# A helical minibinder against a Halodesulfovibrio desulfoferrodoxin domain

The target is the desulfoferrodoxin ferrous iron-binding domain-containing protein from Halodesulfovibrio.

Target sequence: MSTRRQFLAGAAMLAGVSVIKTVPAYAWDFTMDKGIVYTEDQTGMWKGKQKLHVPIIDTKDLDVVITTPHPMSEEHYIVRHTIVAEDGEVVHSKTFNWKEDPVSKAVLKKKGKYVATSFCNLHDLWIKEFTL

Starting minibinder: GDDDSEESSSERARRFRRALLRIQIKGYKGAIQYLKKLLKRYEEADDDDEESKKRIKYLRRRLKENKERLERVEALLQ

Predicted complex (target, then binder):
Amino acid sequence: MSTRRQFLAGAAMLAGVSVIKTVPAYAWDFTMDKGIVYTEDQTGMWKGKQKLHVPIIDTKDLDVVITTPHPMSEEHYIVRHTIVAEDGEVVHSKTFNWKEDPVSKAVLKKKGKYVATSFCNLHDLWIKEFTL
Amino acid sequence: GDDDSEESSSERARRFRRALLRIQIKGYKGAIQYLKKLLKRYEEADDDDEESKKRIKYLRRRLKENKERLERVEALLQ
Repeated sequence: MSTRRQFLAGAAMLAGVSVIKTVPAYAWDFTMDKGIVYTEDQTGMWKGKQKLHVPIIDTKDLDVVITTPHPMSEEHYIVRHTIVAEDGEVVHSKTFNWKEDPVSKAVLKKKGKYVATSFCNLHDLWIKEFTL
Repeated sequence: GDDDSEESSSERARRFRRALLRIQIKGYKGAIQYLKKLLKRYEEADDDDEESKKRIKYLRRRLKENKERLERVEALLQ
């Protein structure tokens, strides 16, 4: 990437961000930027991978179960789950060995908006918003 | 919440975005470290069969891709 291209792309991204009011604007700049973070609706270069990579979130009260329905092998596995609170606090983190099932559980301290993340060592970071 | 009423929504959004960047960086660094370890194992085994060669080529490609992704995310954090 050339320096000129980086500057122009950055300016365009800033202009687009000013319209997004219902989600933390700077957080969604990041999720839309250059296909670095992936969602069910924005799969980028990983089109067709969303069913196995978007974390599935089950909640009951303050209990949260995250499942990434992905095979686990030494060369290709779900490395880590996290939960990030609306204010940026990481409230859950589980690093997996490839021999484990990609399922993790957390008990959160309060109701609110959160993002669950699931990192695949081959197909990058996938996220899912949820509300408790 | 209630005890941080002076905090702007812009400051919260910034912290959230930076938290995601740090999570990504940790993910890519871990993947790079693991891929390097795995690649070294295959290279030291020195198997000449076609499957081993394909696996080494695949791991090298994945290592390169993770390094490129790490660079991009690190640039966004600055």

All structures and binding outcomes here are computer predictions, not measurements.

## Contacts along the two helices

The first variant, with Y to H at position 58, probably binds about as tightly as the starting design. In the binder's second helix, Y58 rests against the target's L122, while the smaller histidine finds no lasting partner. That contact appears dispensable, and the starting sequence remains the working design.

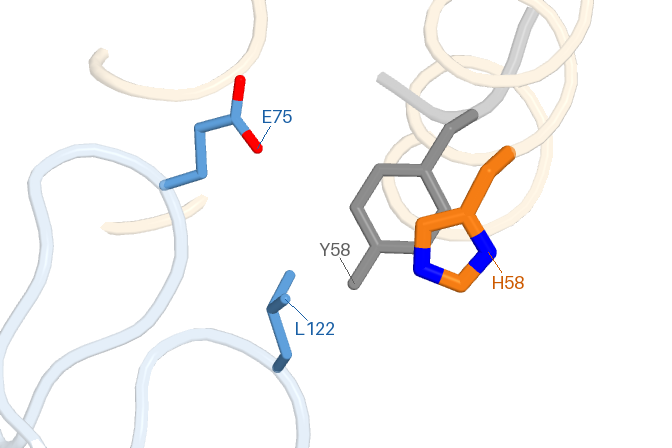
Y to H at position 58 near the target's E75 and L122, with the old side chain in gray, the new one in orange and target residues in blue. Each close-up shows one of several predicted models, with close polar atoms joined by dashes; some don't hold up in repeat predictions, and the text doesn't count them.

When you put L to N at position 20 and L to Y at position 59 into the binder, predicted affinity falls sharply. The binder's L20 lies against the target's F30, and its L59 against E75. After the swaps, the binder cannot be placed reliably on the target. A polar amide may suit the aromatic surface poorly, or tyrosine may be too bulky, but the effects cannot be separated. Both swaps are dropped.

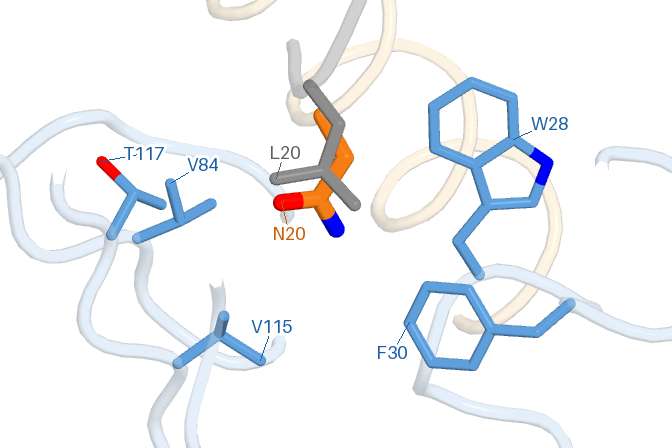
L to N at position 20, with the target's W28, F30, V84, V115 and T117.

Introduced into the second helix, R to Q at position 72 has no clear effect on predicted binding. The arginine hydrogen-bonds to the backbone of the target's K34 and leans on I36, which the shorter glutamine only grazes. These contacts seem to add little, and the swap is not kept.

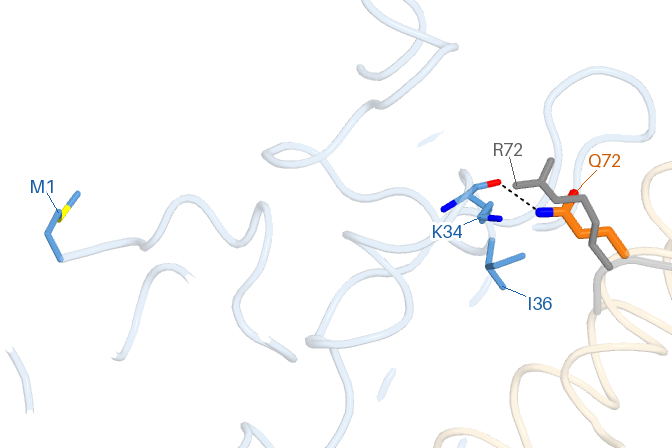
R to Q at position 72, with the target's M1, K34 and I36.

As far as predicted binding goes, K to E at position 26 together with A to Y at position 31 is strongly detrimental. The binder's K26 lies against the target's R80 despite their like charges, yet glutamate hardly reaches that arginine. Y31 touches the target's N121 as alanine does, while the binder's L38, Y42 and R55 lose contacts with the target's E75. The large ring may shift the helix, though neither swap is tested alone. Both are discarded.

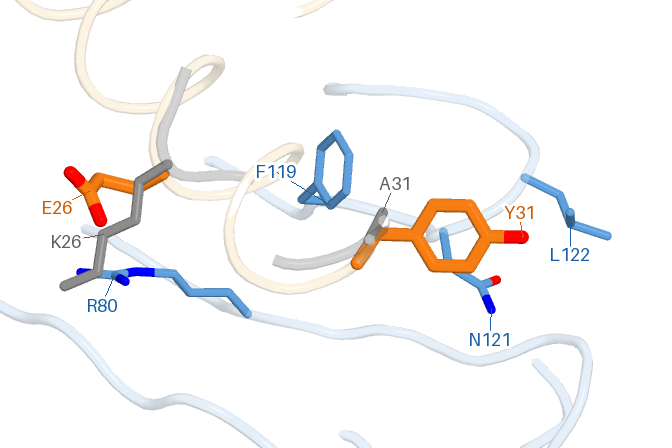
A to Y at position 31 and K to E at position 26, with the target's R80, F119, N121 and L122.

Modeling suggests that, with L to D at position 59, the binder retains its affinity. Leucine touches the target's E75, whereas aspartate makes no persistent contact, perhaps staying clear of the like charge. Leucine is thus not essential in the model, but the working design stays unchanged.

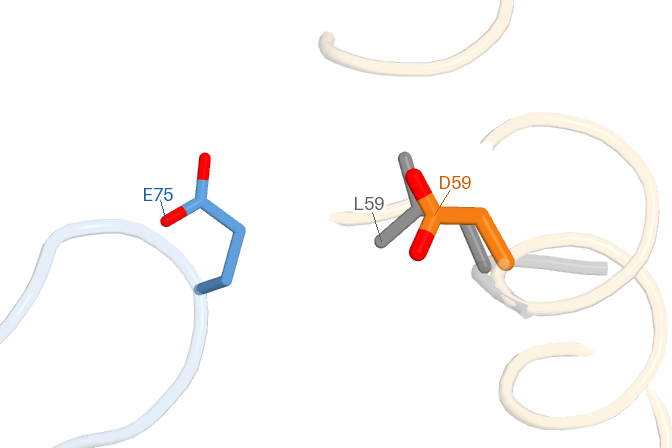
L to D at position 59, with the target's E75.

The variant with A to Q at position 19 is probably indistinguishable in affinity from the working design. Alanine, in the first helix, sits against the target's G88. Glutamine hydrogen-bonds to that residue's backbone and reaches V90, but the binder's R17 and L20 lose touch with the target's F30. Gains and losses may cancel, and alanine stays.

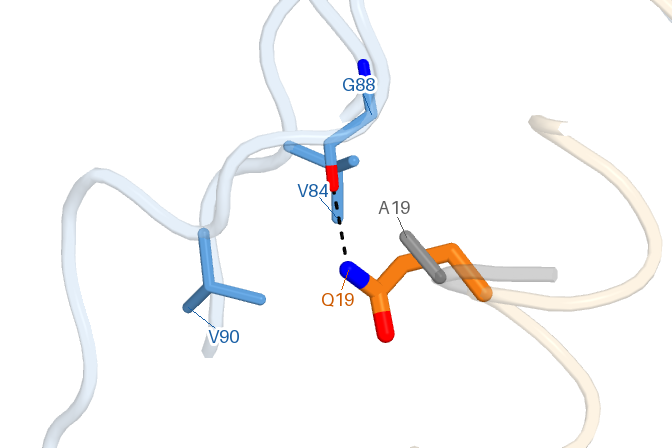
A to Q at position 19, with the target's V84, G88 and V90.

## The middle of the first helix

When you put G to D at position 27 into the binder, predicted affinity rises. Glycine scarcely touches the target's F119. Aspartate packs against that ring and forms a salt bridge with the target's R80, a basic residue that also has the binder's K26 close by. Supplying an opposite charge while filling empty space plausibly explains the gain. This variant becomes the working design.

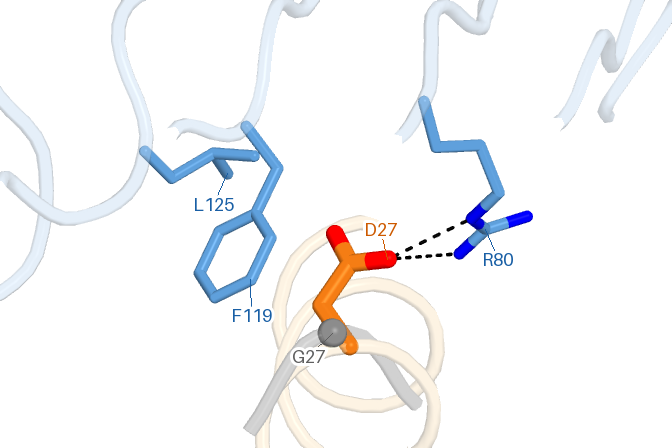
G to D at position 27, with the target's R80, F119 and L125.

Introduced into this binder, L to R at position 38 leaves predicted binding about the same. Leucine lies across the target's E74 and E75, and arginine keeps that packing while adding salt bridges to both. However, the binder's Y42 loses its hydrogen bond to E75. Exposed salt bridges compete with water and may yield little net benefit. Leucine is retained.

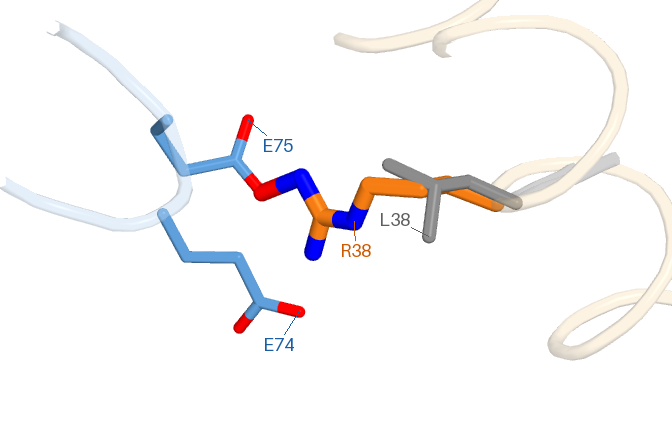
L to R at position 38, with the target's E74 and E75 and the old binder laid onto the new pose.

For predicted binding, Q to F at position 24 with L to I at position 76 is detrimental. The binder's Q24 hydrogen-bonds to the backbone of the target's I36 and touches L125. Phenylalanine packs against both, but its side chain cannot make that bond. At position 76, isoleucine only brushes the target's I36, where leucine makes firm contact. Either loss could matter, and neither swap is kept.

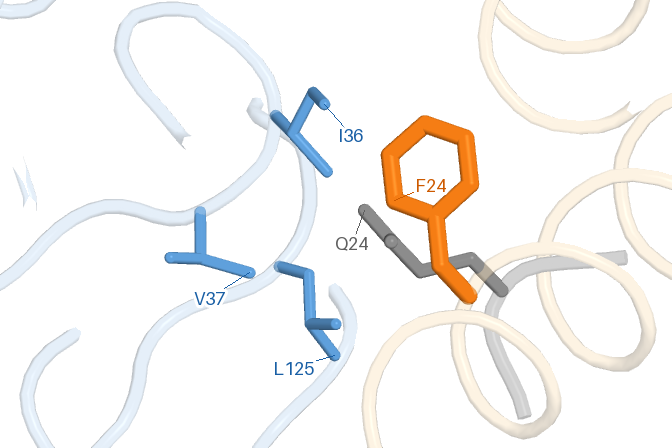
Q to F at position 24, with the target's I36, V37 and L125.

## The target's acidic loops

Modeling suggests that, with R to K at position 55 and V to S at position 73, the binder loses affinity. Lysine preserves the arginine's salt bridge to the target's E75, but not its packing. Serine gives up the valine's faint contact with the target's I36, and it also favors helices only weakly. These small contact changes do not establish a cause. The pair is set aside.

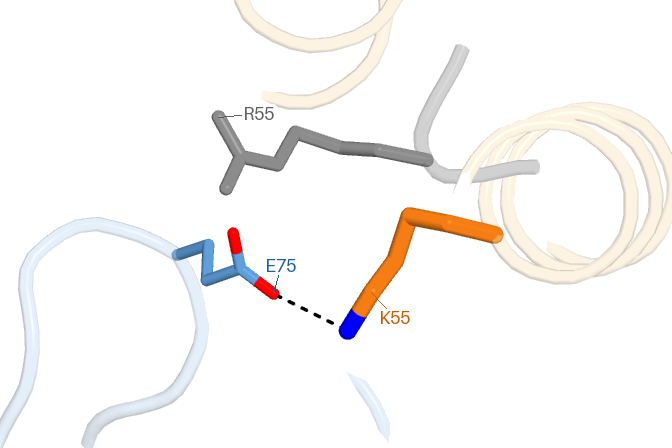
R to K at position 55, with the target's E75.

With A to P at position 19, the binder is probably neither tighter nor looser than the working design. Proline meets the target's G88 just as alanine does, although the binder's R15 loses its hydrogen bond to the backbone of the target's D87. Proline usually strains a helix, so this tolerance deserves caution. The swap is not adopted.

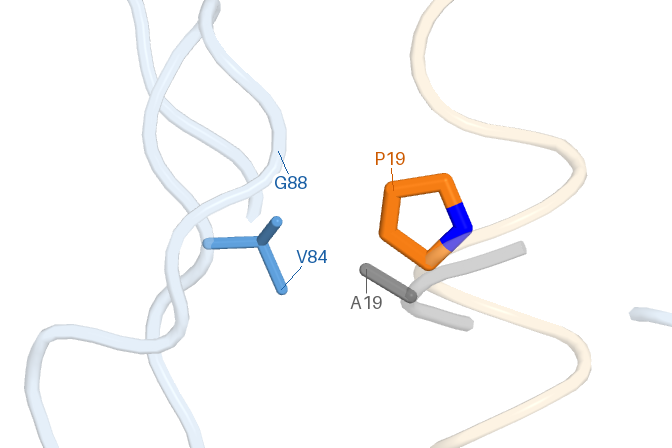
A to P at position 19, with the target's V84 and G88.

When you put R to E at position 55 into the binder, predicted affinity falls. Arginine packs against the target's E75 and pairs with its charge, while glutamate holds no contact with the target. Replacing attraction with repulsion is the likely cause, and the binder's Y28 also loses its hydrogen bond to the target's D124. Arginine stays.

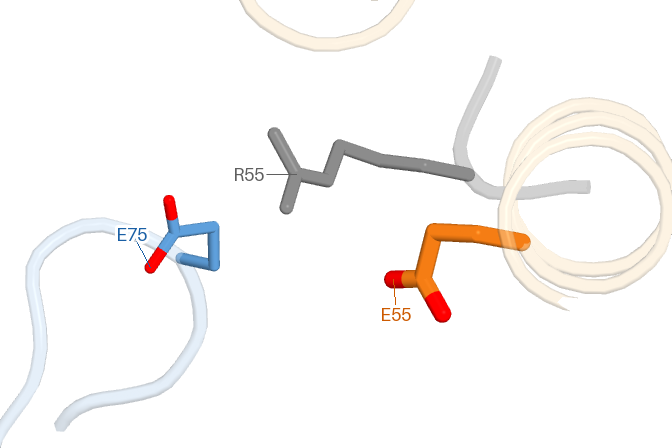
R to E at position 55, with the target's E75.

Introduced together, R to K at position 12 and R to S at position 69 improve predicted binding. Like the arginine it replaces, the binder's K12 lies against the target's E86 and D87, but it adds a salt bridge to E86. Serine at position 69 surrenders a salt bridge to the target's D124 and a hydrogen bond to the target's Y38. Meanwhile, the binder's L35 comes against the target's L122. The new charge pair or a closer fit could be responsible, so neither swap can take sole credit. Both enter the working design.

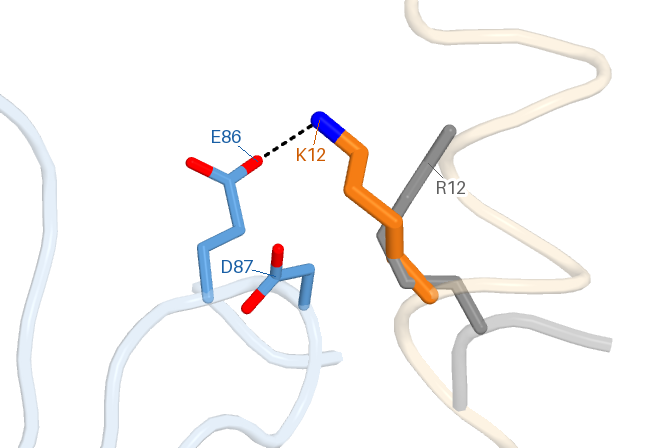
R to K at position 12, with the target's E86 and D87.

## The hydrophobic patch and the E74–E75 loop

Where predicted binding is concerned, F to M at position 16 with L to M at position 38 is detrimental. The binder's F16 covers a largely hydrophobic patch formed by the target's Y26, W28, V84, A85 and V115. Methionine, narrower and more flexible, misses Y26 and A85. The binder's M38 still touches the target's E74 and E75, but its Y42 no longer packs against E75. Either swap might account for the decline, and both are dropped.

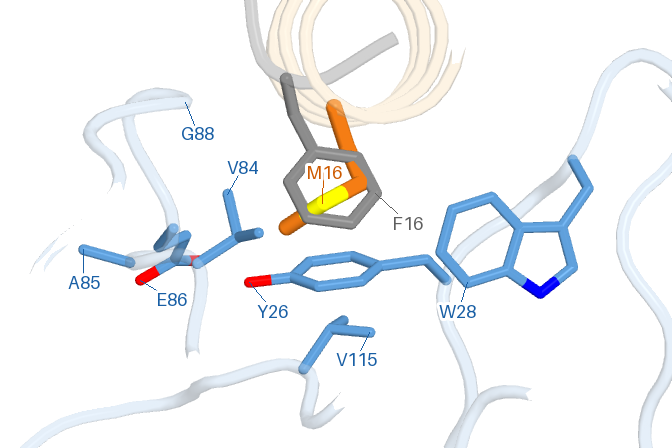
F to M at position 16, with the target's Y26, W28, V84, A85, E86, G88 and V115.

Modeling suggests that, with F to M at position 16 and D to G at position 27, the binder loses affinity. Here methionine touches the target's V84, E86 and V115, but neither Y26 nor W28. Glycine removes the salt bridge to the target's R80 and most of the contact with F119. Since aspartate improves the prediction on its own, its removal is a likely cause. The working design is unchanged.

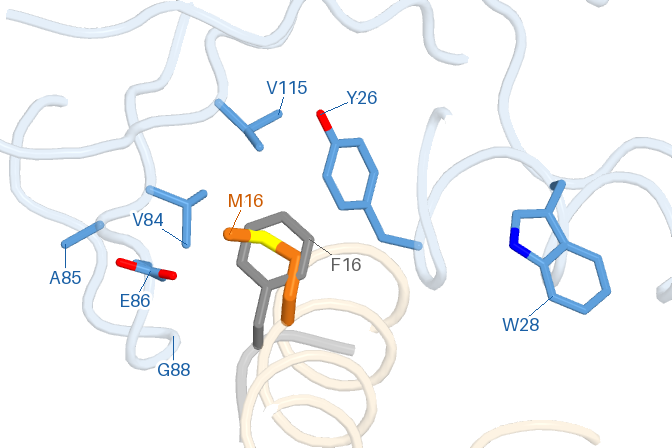
F to M at position 16, with the target's Y26, W28, V84, A85, E86, G88 and V115.

The variant with E to M at position 7 and F to M at position 16 probably matches the working design in affinity. Neither residue at position 7 engages the target, and M16 keeps contact with the target's W28, V84 and V115. Unless M7 compensates indirectly, methionine is adequate at position 16, which points to the accompanying swaps in the previous two variants. This pair is not carried forward.

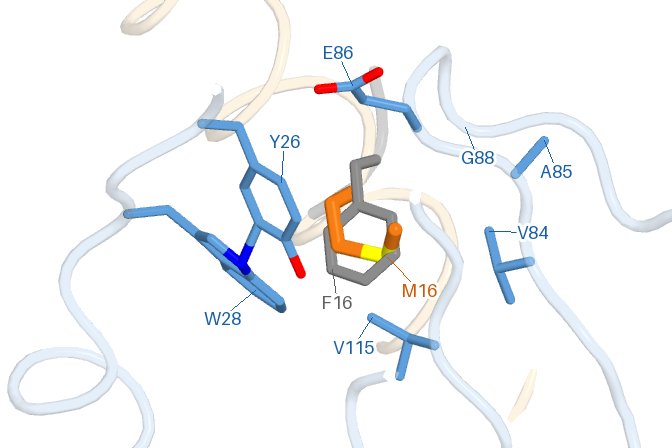
F to M at position 16, with the target's Y26, W28, V84, A85, E86, G88 and V115.

When you put L to M at position 38 into the binder alone, predicted affinity falls steeply. Methionine touches the target's E75 but leaves E74. Elsewhere, the binder's Y28 loses its hydrogen bond to the target's D124, and its L35 parts from L122. Methionine seems to alter how the helix sits. Flexibility alone is no explanation, since arginine is tolerated here, perhaps held by its salt bridges. The contacts also leave unclear why the loss is milder alongside M16. Leucine stays.

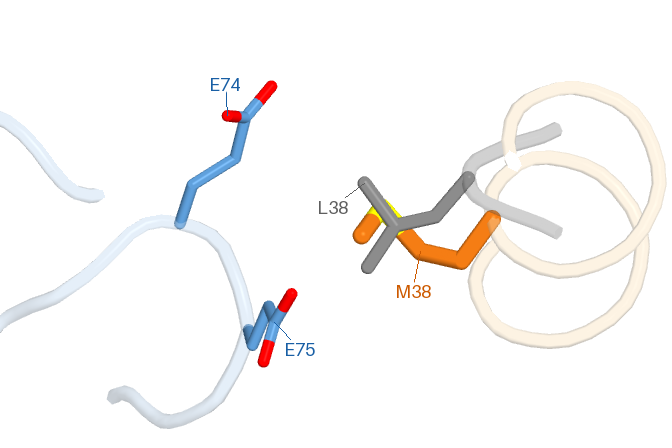
L to M at position 38, with the target's E74 and E75.

Introduced into this binder, L to M at position 21 and R to K at position 55 have no clear effect on predicted binding. Neither residue at position 21 holds onto the target, and lysine here keeps both the packing and the salt bridge with the target's E75. Either positive side chain appears to serve. This casts suspicion on serine at position 73 in the earlier pairing, although the working design has changed since then. Neither swap is kept.

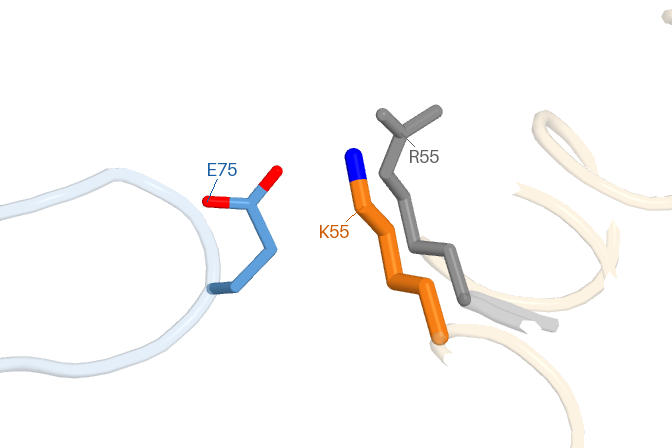
R to K at position 55, with the target's E75.

## The interface as a whole

The best design carries R to K at position 12, G to D at position 27 and R to S at position 69. It is predicted to bind far better than the starting design, with a confidently modeled interface.

Final minibinder: GDDDSEESSSEKARRFRRALLRIQIKDYKGAIQYLKKLLKRYEEADDDDEESKKRIKYLRRRLKENKESLERVEALLQ

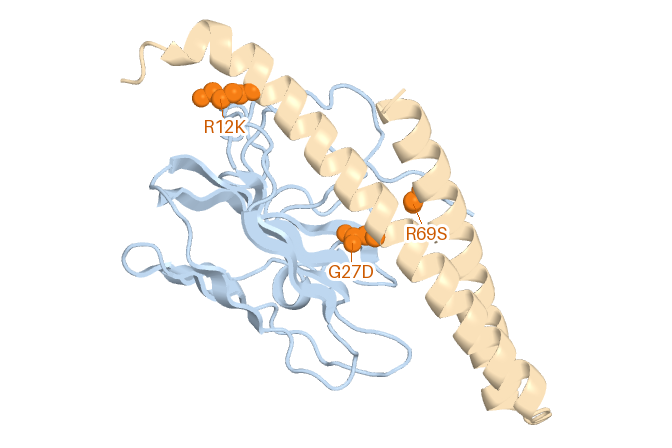
The final complex, with the target in pale blue, the binder in pale orange and the side chains that differ from the start as orange spheres.

The predictions favor a first helix that matches the target's charges along its length. The clearest preference is for aspartate at binder position 27, beside the target's R80 and F119. Lysine at position 12, facing the target's E86, is favored in combination with serine at 69. The target's E74–E75 loop suits leucine or arginine at binder position 38 and a positive side chain at 55, with the binder's R41 and Y42 adding polar contacts.

Binder position 16 covers the target's hydrophobic patch with phenylalanine, and methionine can apparently substitute. The binder's Q24, Y28 and Y34 supply hydrogen bonds, though none is tested alone. Positions 19, 58, 59 and 72 each tolerate the single swaps tried.

The predictions argue against glycine at binder position 27, methionine at 38 and glutamate at 55. They also disfavor N20 with Y59, E26 with Y31, F24 with I76, and K55 with S73, all in the binder and without assigning blame within each pair. Added contacts alone do not ensure higher predicted affinity, and the favored side chains appear to be those that suit their partners while leaving the helix well seated.